Side-chain changes in a minibinder against carboxymuconolactone decarboxylase

The target was a bacterial carboxymuconolactone decarboxylase, and its site consisted of several helical segments and their adjoining loops.

Target sequence: MARVPYLDQSDLPPEHQDILSRPIALNRAMANSPNAARAMTGLATYIRHKSKLDPRLRELAILQVGYLAKSPYEYSHHVKLGREFGVSDDDIRAIGEETAGRPTKLDPLAKTVLRAAREMTNDLAMSDETFATLEKALGRENVIDLTLAIAFYNAVVRLLGTLQIDVEPEYQTYLEQHPLPR

Starting minibinder, 92 residues: RSVDDLGRELSPIYDAYEKHMNDPEKWPEGREAFESILADLQEAKAEREAEFAAGTAPDMAELAQEINGLSIMIRTTQFFLREIAEKEAAHQ

Here is the predicted structure of the unmutated complex.
Amino acid sequence: MARVPYLDQSDLPPEHQDILSRPIALNRAMANSPNAARAMTGLATYIRHKSKLDPRLRELAILQVGYLAKSPYEYSHHVKLGREFGVSDDDIRAIGEETAGRPTKLDPLAKTVLRAAREMTNDLAMSDETFATLEKALGRENVIDLTLAIAFYNAVVRLLGTLQIDVEPEYQTYLEQHPLPR
Amino acid sequence: RSVDDLGRELSPIYDAYEKHMNDPEKWPEGREAFESILADLQEAKAEREAEFAAGTAPDMAELAQEINGLSIMIRTTQFFLREIAEKEAAHQ
Repeated sequence: MARVPYLDQSDLPPEHQDILSRPIALNRAMANSPNAARAMTGLATYIRHKSKLDPRLRELAILQVGYLAKSPYEYSHHVKLGREFGVSDDDIRAIGEETAGRPTKLDPLAKTVLRAAREMTNDLAMSDETFATLEKALGRENVIDLTLAIAFYNAVVRLLGTLQIDVEPEYQTYLEQHPLPR
Repeated sequence: RSVDDLGRELSPIYDAYEKHMNDPEKWPEGREAFESILADLQEAKAEREAEFAAGTAPDMAELAQEINGLSIMIRTTQFFLREIAEKEAAHQ
């Protein structure tokens, strides 16, 4: 159960109502600080809709963060969204195997993206080798955007955990299909 | 049209859609805007794919990056069109 109320658009002054155009539970909770919600939504919009980074790679990185954080909210939402952007069910199942260090059939660039997400989450920075590989493959702008996405979604899982944000009922099916380990 | 120009045109279309996405009276306007930019993106990609196949660009790596960027914008635009279609089906 969330530690703060889930707000609706009608709870906000007109100048802030657009921060709840997508009224997912995270946004409804963050709207208790409307200026913070707006700033966070602006960054999320850049990462998810305006960046030139391949959205399959973006979603794989976010799923890896959610997997490591054992965040049912982040994981369920990005299983759904990842499928819209070319993340297959086999790709999703491979995340656990890659995390365990076992061989998978993932393409080499996807494996390196998952490794970057693990290194940044566990070690607080990419290794020299991982960064160099990604900069060469993606170019400087996109390696920055990938880095930003991983850092930002590490902040997101901490917000979700701290505020005890509930997984909306319509997202439970994605956790049933792709459960997180206990 | 340059990839950057198309990205600059697409950004306000996303912003307007997000602002009005729960207003059924606005869905046709959003759909029309996304369909229009999708056609422009597809045309721009096709032109560059033909240039790439011809092998005549002064910087083939840059051309490949442009094709990839257009592909990403197309995929994102199609996602929003599907979202509108799902809302329309549920609204009936």

Every structure and effect described here was computed, and none was confirmed by experiment.

In the starting model, the binder's first helix paired Asp4 with target Lys52, brought Ser11 and Asp15 to target Lys50, and rested Tyr14 on target His49. Binder Glu18, Met21 and Asn22 gathered around target Ser21. On the binder's third helix, Ile72 lay against target Asp54 and Pro55, Arg75 and Phe79 met target Phe85, and Phe80 touched target His49. This design was the initial running best.

The first step, R75K/F79N, sharply lowered predicted affinity relative to the running best. Binder Arg75 had leaned on target Phe85, while Phe79 had covered target Leu81, Glu84 and Phe85. The variant could not be placed reliably, so its contacts were unknown. A small, polar asparagine was probably a poor match for that largely hydrophobic patch, although the lysine may have contributed.

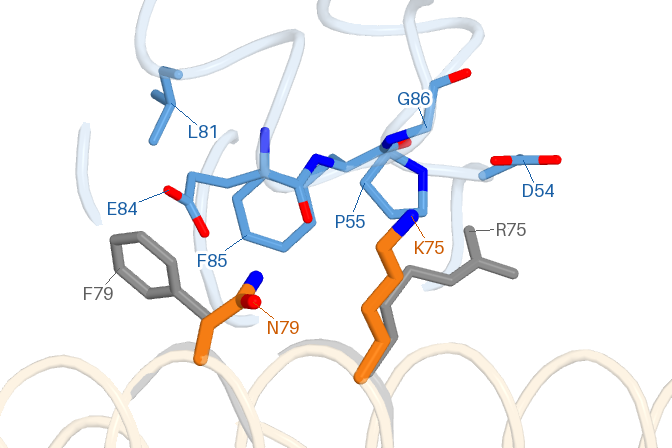
R75K/F79N overlaid on the earlier pose near target Leu81, Glu84 and Phe85, with old side chains gray, new ones orange and target residues blue. These views use one predicted model apiece and draw its polar contacts as dashes; the description keeps to bonds found in a majority of the models.

Y14R/F80M, within the binding region, was predicted to strongly disfavor binding. Both of the binder's original rings had rested against target His49, and without them no dependable complex emerged. Arginine may also have brought unwelcome positive charge near target Lys50, but this step did not separate the two mutations.

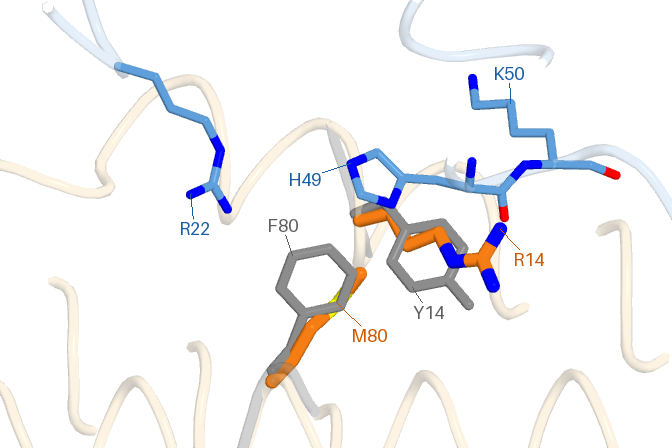
Y14R/F80M superimposed on the earlier pose beside target Arg22, His49 and Lys50.

With F80Y alone, the binder was expected to bind about equally well. Tyrosine preserved the ring contact with target His49 and added a hydrogen bond to it. Such a bond often gains little, because both partners must give up bonds to water to form it. Phe80 stayed in the running best.

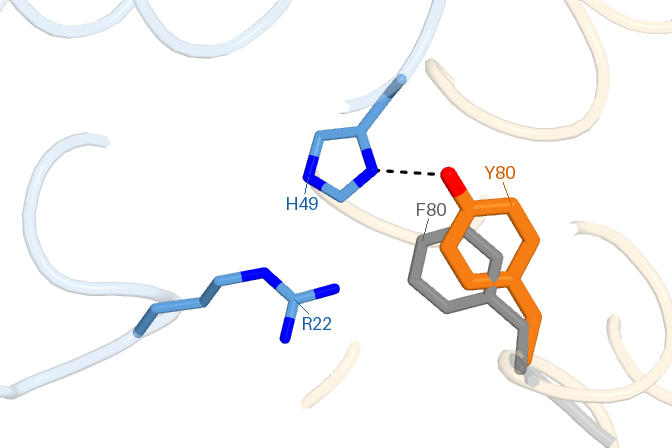
F80Y with target Arg22 and His49.

Against the same baseline, Y14G/D15E greatly reduced computed affinity. Binder Tyr14 had contacted target His49, and Asp15 had formed a salt bridge with target Lys50, but the variant's position was uncertain. Glycine removes side-chain packing and tends to destabilize helices, making it the likelier culprit, though glutamate's extra length could also have mattered.

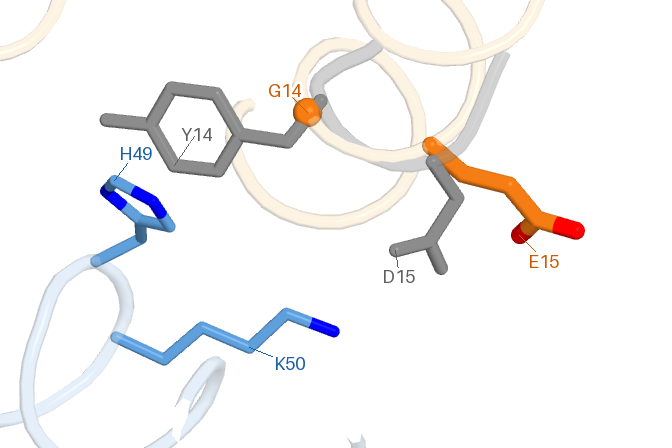
Y14G/D15E placed on the earlier pose near target His49 and Lys50.

Y14I/T76Y strongly favored binding in the prediction and became the running best. Binder Thr76 had only grazed target His49 and Phe85, whereas Tyr76 lay against target Arg48, His49, Pro55 and Phe85 and hydrogen-bonded to Arg58. At binder position 14, packing shifted from target His49 to Lys50. Filling the underused space around position 76 plausibly helped, but neither mutation was tested alone on the starting design.

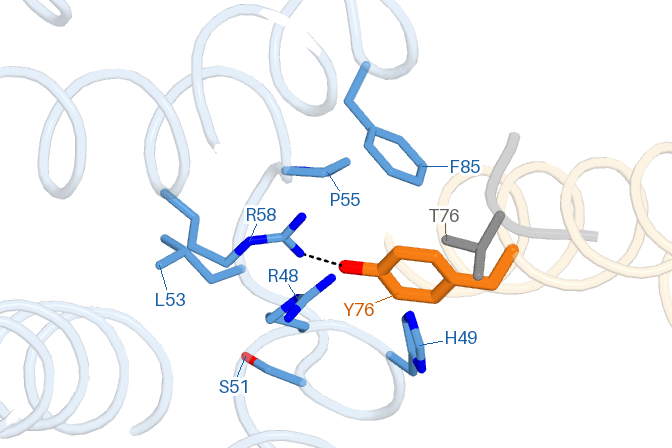
T76Y among target Arg48, His49, Pro55, Arg58 and Phe85.

When Y76L was made on this new background, the binder was predicted to bind worse, so tyrosine remained. Leucine still reached target His49 and Phe85 but gave up Arg48, Pro55 and the bond to Arg58. Binder Ser11 and Ile14 also lost their packing against target Lys50. Hydrophobic character alone apparently did not replace what tyrosine supplied here.

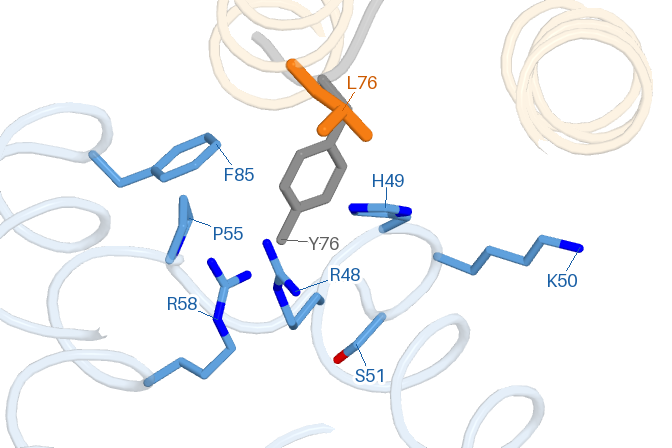
Y76L with target Arg48, His49, Pro55, Arg58 and Phe85.

R82K kept modelled affinity near that of the running best and was not adopted. Binder Arg82 had formed a salt bridge with target Glu84, while lysine found no persistent partner. The bridge therefore seemed to contribute little, as is common when water competes for charged groups.

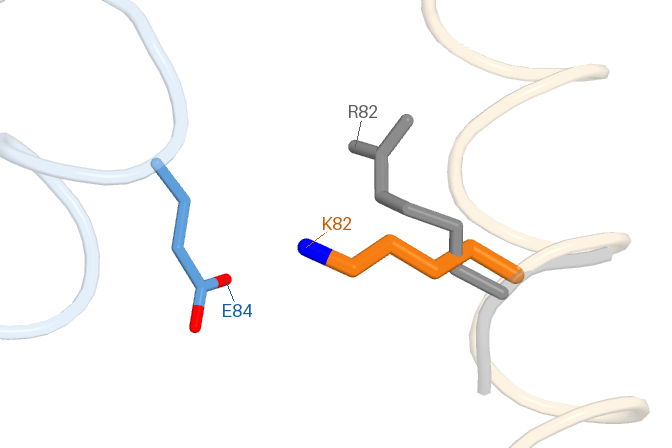
R82K beside target Glu84.

S11V/Y17F, in the binder's first helix, weighed heavily against predicted binding. Ser11 had touched and hydrogen-bonded to target Lys50, but valine, which has no hydroxyl, scarcely reached it. Binder residue 17 only brushed target Arg22 with either ring, which pointed toward the serine as the costlier loss. Elsewhere, binder Ile14 came away from target Lys50, and binder Glu18 lost its backbone hydrogen bond to target Ser21.

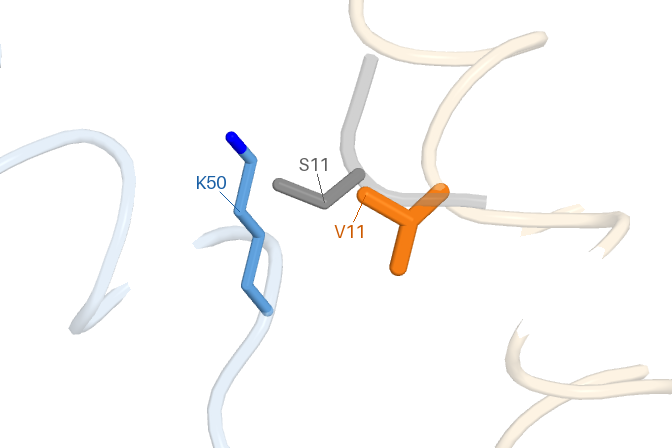
S11V beside target Lys50.

With Y76H, the binder was computed to bind about as well as before, and Tyr76 was retained. Histidine lacked tyrosine's broad reach, but it touched target His49 and hydrogen-bonded to the backbone of target Ser51. That polar contact may explain why it fared better than leucine despite its small footprint.

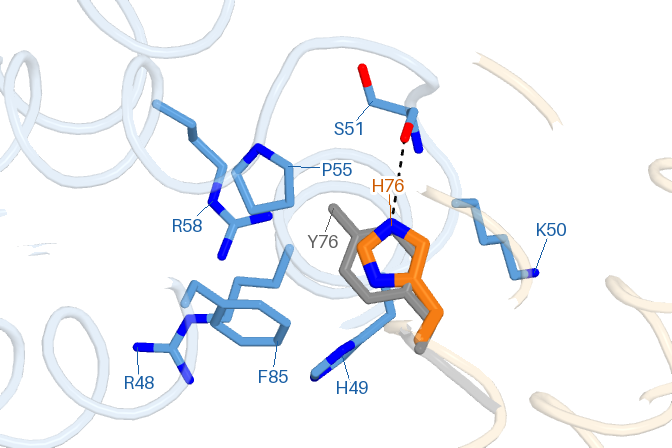
Y76H near target His49, Ser51, Pro55 and Arg58.

Compared with the running best, M73F raised predicted affinity and was carried forward. Binder Met73 had made no lasting contact, whereas phenylalanine settled against target Lys52. Lysine carries a long hydrocarbon stem beneath its charge, and a rigid ring probably covered that surface better than flexible methionine could. As the only mutation in this step, M73F could be credited with the gain.

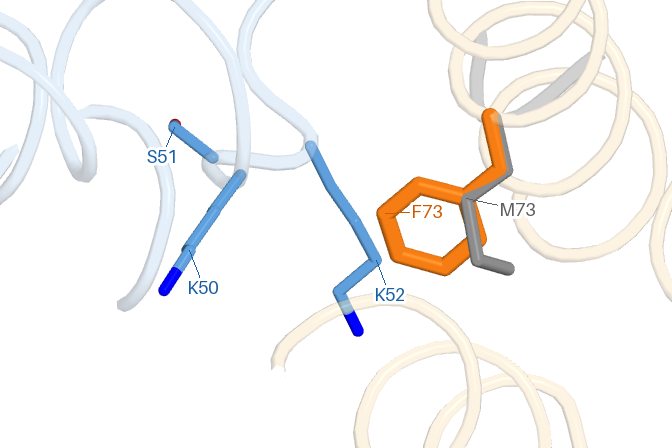
M73F with target Lys50, Ser51 and Lys52.

I72S/F80H, on the third helix, favored modelled binding and became the running best. Binder Ile72 had rested on target Lys52 and Pro55. Serine stayed against Lys52 and hydrogen-bonded to the backbone of target Lys52 and Leu53, suggesting that a small hydroxyl suited this loop. Binder His80 touched target His49 as phenylalanine had. Binder Gln65 also gained a bond to the backbone of target Ala137, while Tyr76 lost its bond to target Arg58. Each mutation's share remained unresolved.

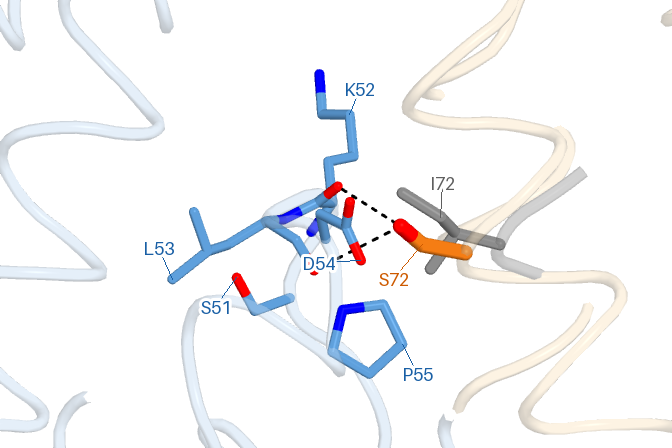
I72S alongside target Lys52, Leu53, Asp54 and Pro55.

Once F73G/F79L was introduced, the binder was expected to bind far worse. Glycine abandoned the contact with target Lys52, and leucine held on to target Phe85 but no longer covered Leu81 or Glu84. The binder thus lost aromatic packing in two places, either of which could have been costly, and glycine may also have loosened the helix.

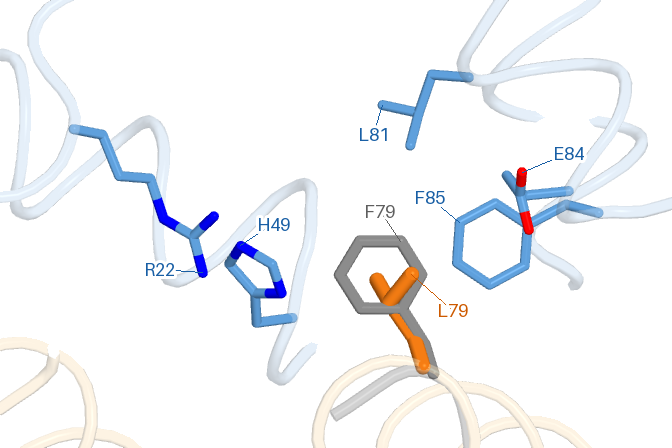
F79L facing target Leu81, Glu84 and Phe85.

E18D/F79Y left predicted affinity at about the baseline, and the running best stood. Binder Asp18 preserved the salt bridge to target Arg22 and the backbone hydrogen bond to target Ser21, although it lost glutamate's packing against Arg22. Binder Tyr79 covered target Leu81, Glu84 and Phe85 just as phenylalanine had. Conserving the charge and the ring appeared sufficient.

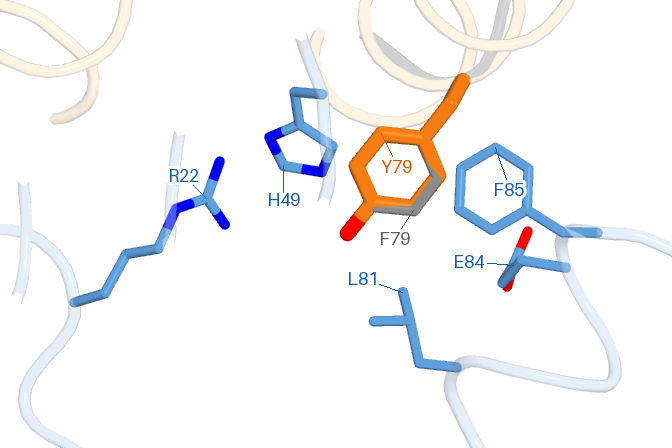
F79Y near target His49, Leu81, Glu84 and Phe85.

N22G/F73G was computed to strongly disfavor binding. Asn22, in a binder loop, had hydrogen-bonded to the backbone of target Ser21, and Phe73 had lain on target Lys52. Neither glycine maintained a contact. F73G had now appeared in two large losses, consistent with a useful ring at that position, although each time another mutation had accompanied it.

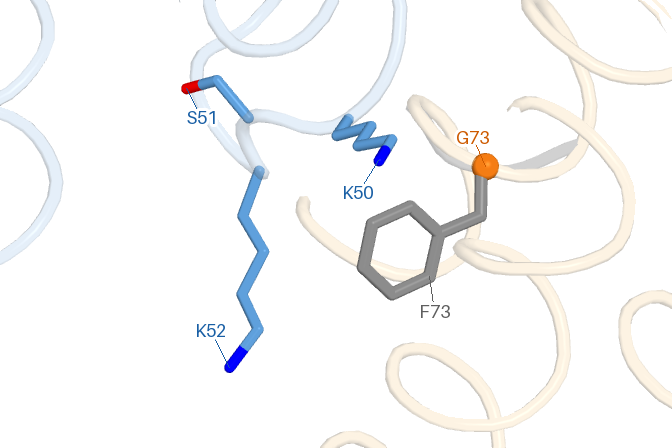
F73G with target Lys50, Ser51 and Lys52.

With S11Y, the binder was predicted to bind far worse. Binder Ser11 had sat against target Lys50 and hydrogen-bonded to it, whereas the tyrosine variant yielded no trustworthy arrangement. Tyrosine also has a hydroxyl, but holds it at the far end of a bulky ring. Together with the earlier valine variant, this suggested a need for a side chain both small and polar.

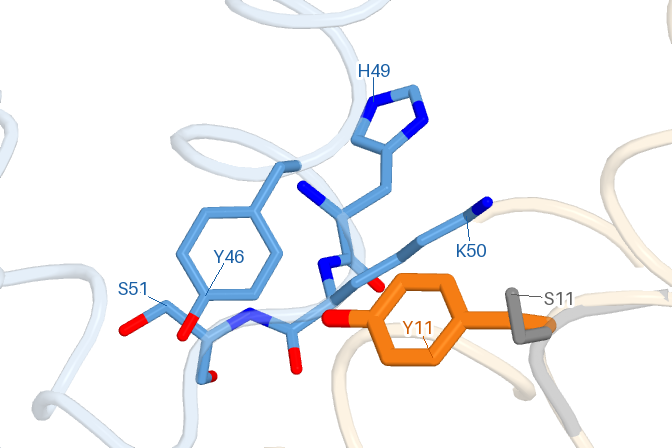
S11Y overlaid on the earlier pose near target Tyr46, His49, Lys50 and Ser51.

Relative to the running best, G69S/F73L lowered computed affinity. Binder Ser69 made fuller contact with target Lys52 than glycine had, but Leu73 only skimmed target Lys50 and Lys52. The bond from binder Gln65 to target Ala137 also disappeared. Leucine, like methionine before it, seemed unable to reproduce the ring's packing, though a cost from serine could not be excluded.

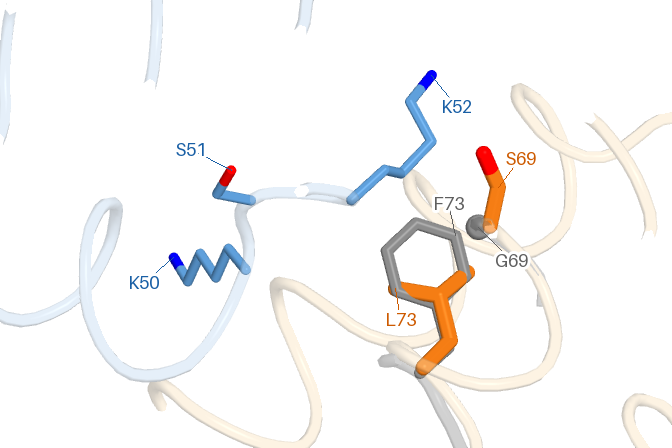
G69S/F73L beside target Lys50, Ser51 and Lys52.

Y76V/F79Y had a roughly neutral influence on predicted binding and was not kept. Of the broad contacts made by binder Tyr76, valine retained only target His49. Binder Tyr79 added His49 to its usual partners, and Arg82 gained a bond to the backbone of target Glu84. These may have compensated, but the contacts did not fully explain why valine was tolerated here when leucine had been costly earlier.

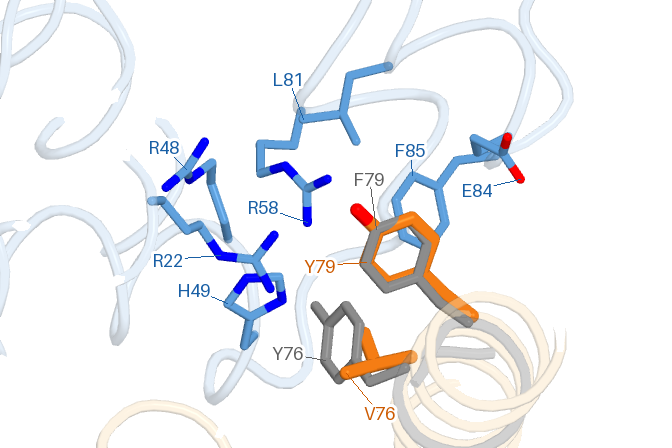
Y76V/F79Y among target Arg48, His49, Leu81, Glu84 and Phe85.

When I14H/S72W was made, the binder was expected to bind far worse. Binder Ile14 had lain against target His49 and Lys50, and Ser72 had bonded to the backbone of target Lys52 and Leu53. The variant had no reliable placement. Tryptophan may have crowded the target loop, and histidine may have disturbed the nonpolar packing at binder position 14.

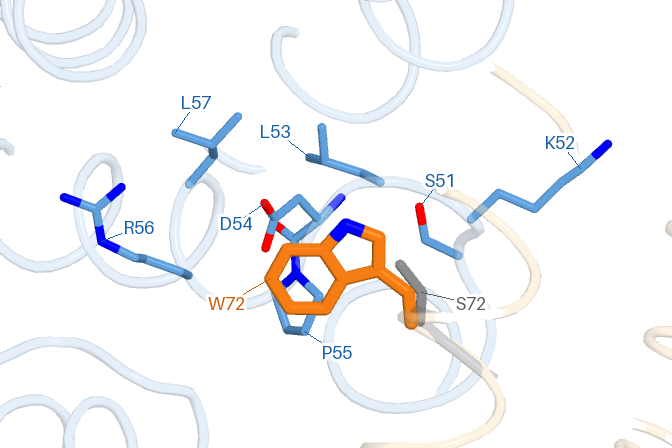
S72W superimposed on the earlier pose near target Lys52, Leu53, Asp54 and Pro55.

The best design overall carried Y14I/I72S/M73F/T76Y/F80H. Its interface was modelled with confidence, and its predicted binding was far better than that of the start.

Final sequence: RSVDDLGRELSPIIDAYEKHMNDPEKWPEGREAFESILADLQEAKAEREAEFAAGTAPDMAELAQEINGLSSFIRYTQFHLREIAEKEAAHQ

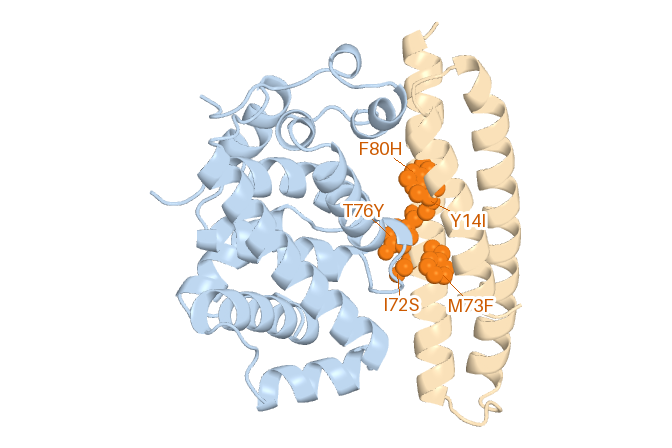
The whole final complex, with the target pale blue, the binder pale orange and side chains that differ from the start as orange spheres.

The predictions favored a binder that gripped the target stretch from His49 to Leu53 with two helices. On the first, that meant a small, polar Ser11 and a hydrophobic Ile14 at target Lys50, accompanied by salt bridges from binder Asp4 and Asp15 to the target lysines. On the third, it meant an aromatic Phe73 against target Lys52, the only gain traced to a single mutation, and a small Ser72 bonding to the loop backbone. Binder position 76 suited a polar ring, tyrosine or histidine, although valine was tolerated alongside Tyr79. Position 79 suited phenylalanine or tyrosine over target Leu81, Glu84 and Phe85.

The models allowed several rings at binder position 80, either acid at 18, and lysine or arginine at 82. They disfavored tyrosine at 11 and leucine at 76. On the less certain evidence of paired mutations, they also argued against valine at 11, arginine or histidine at 14, tryptophan at 72, removing the rings at 73 and 79, and replacing contacting side chains with glycine.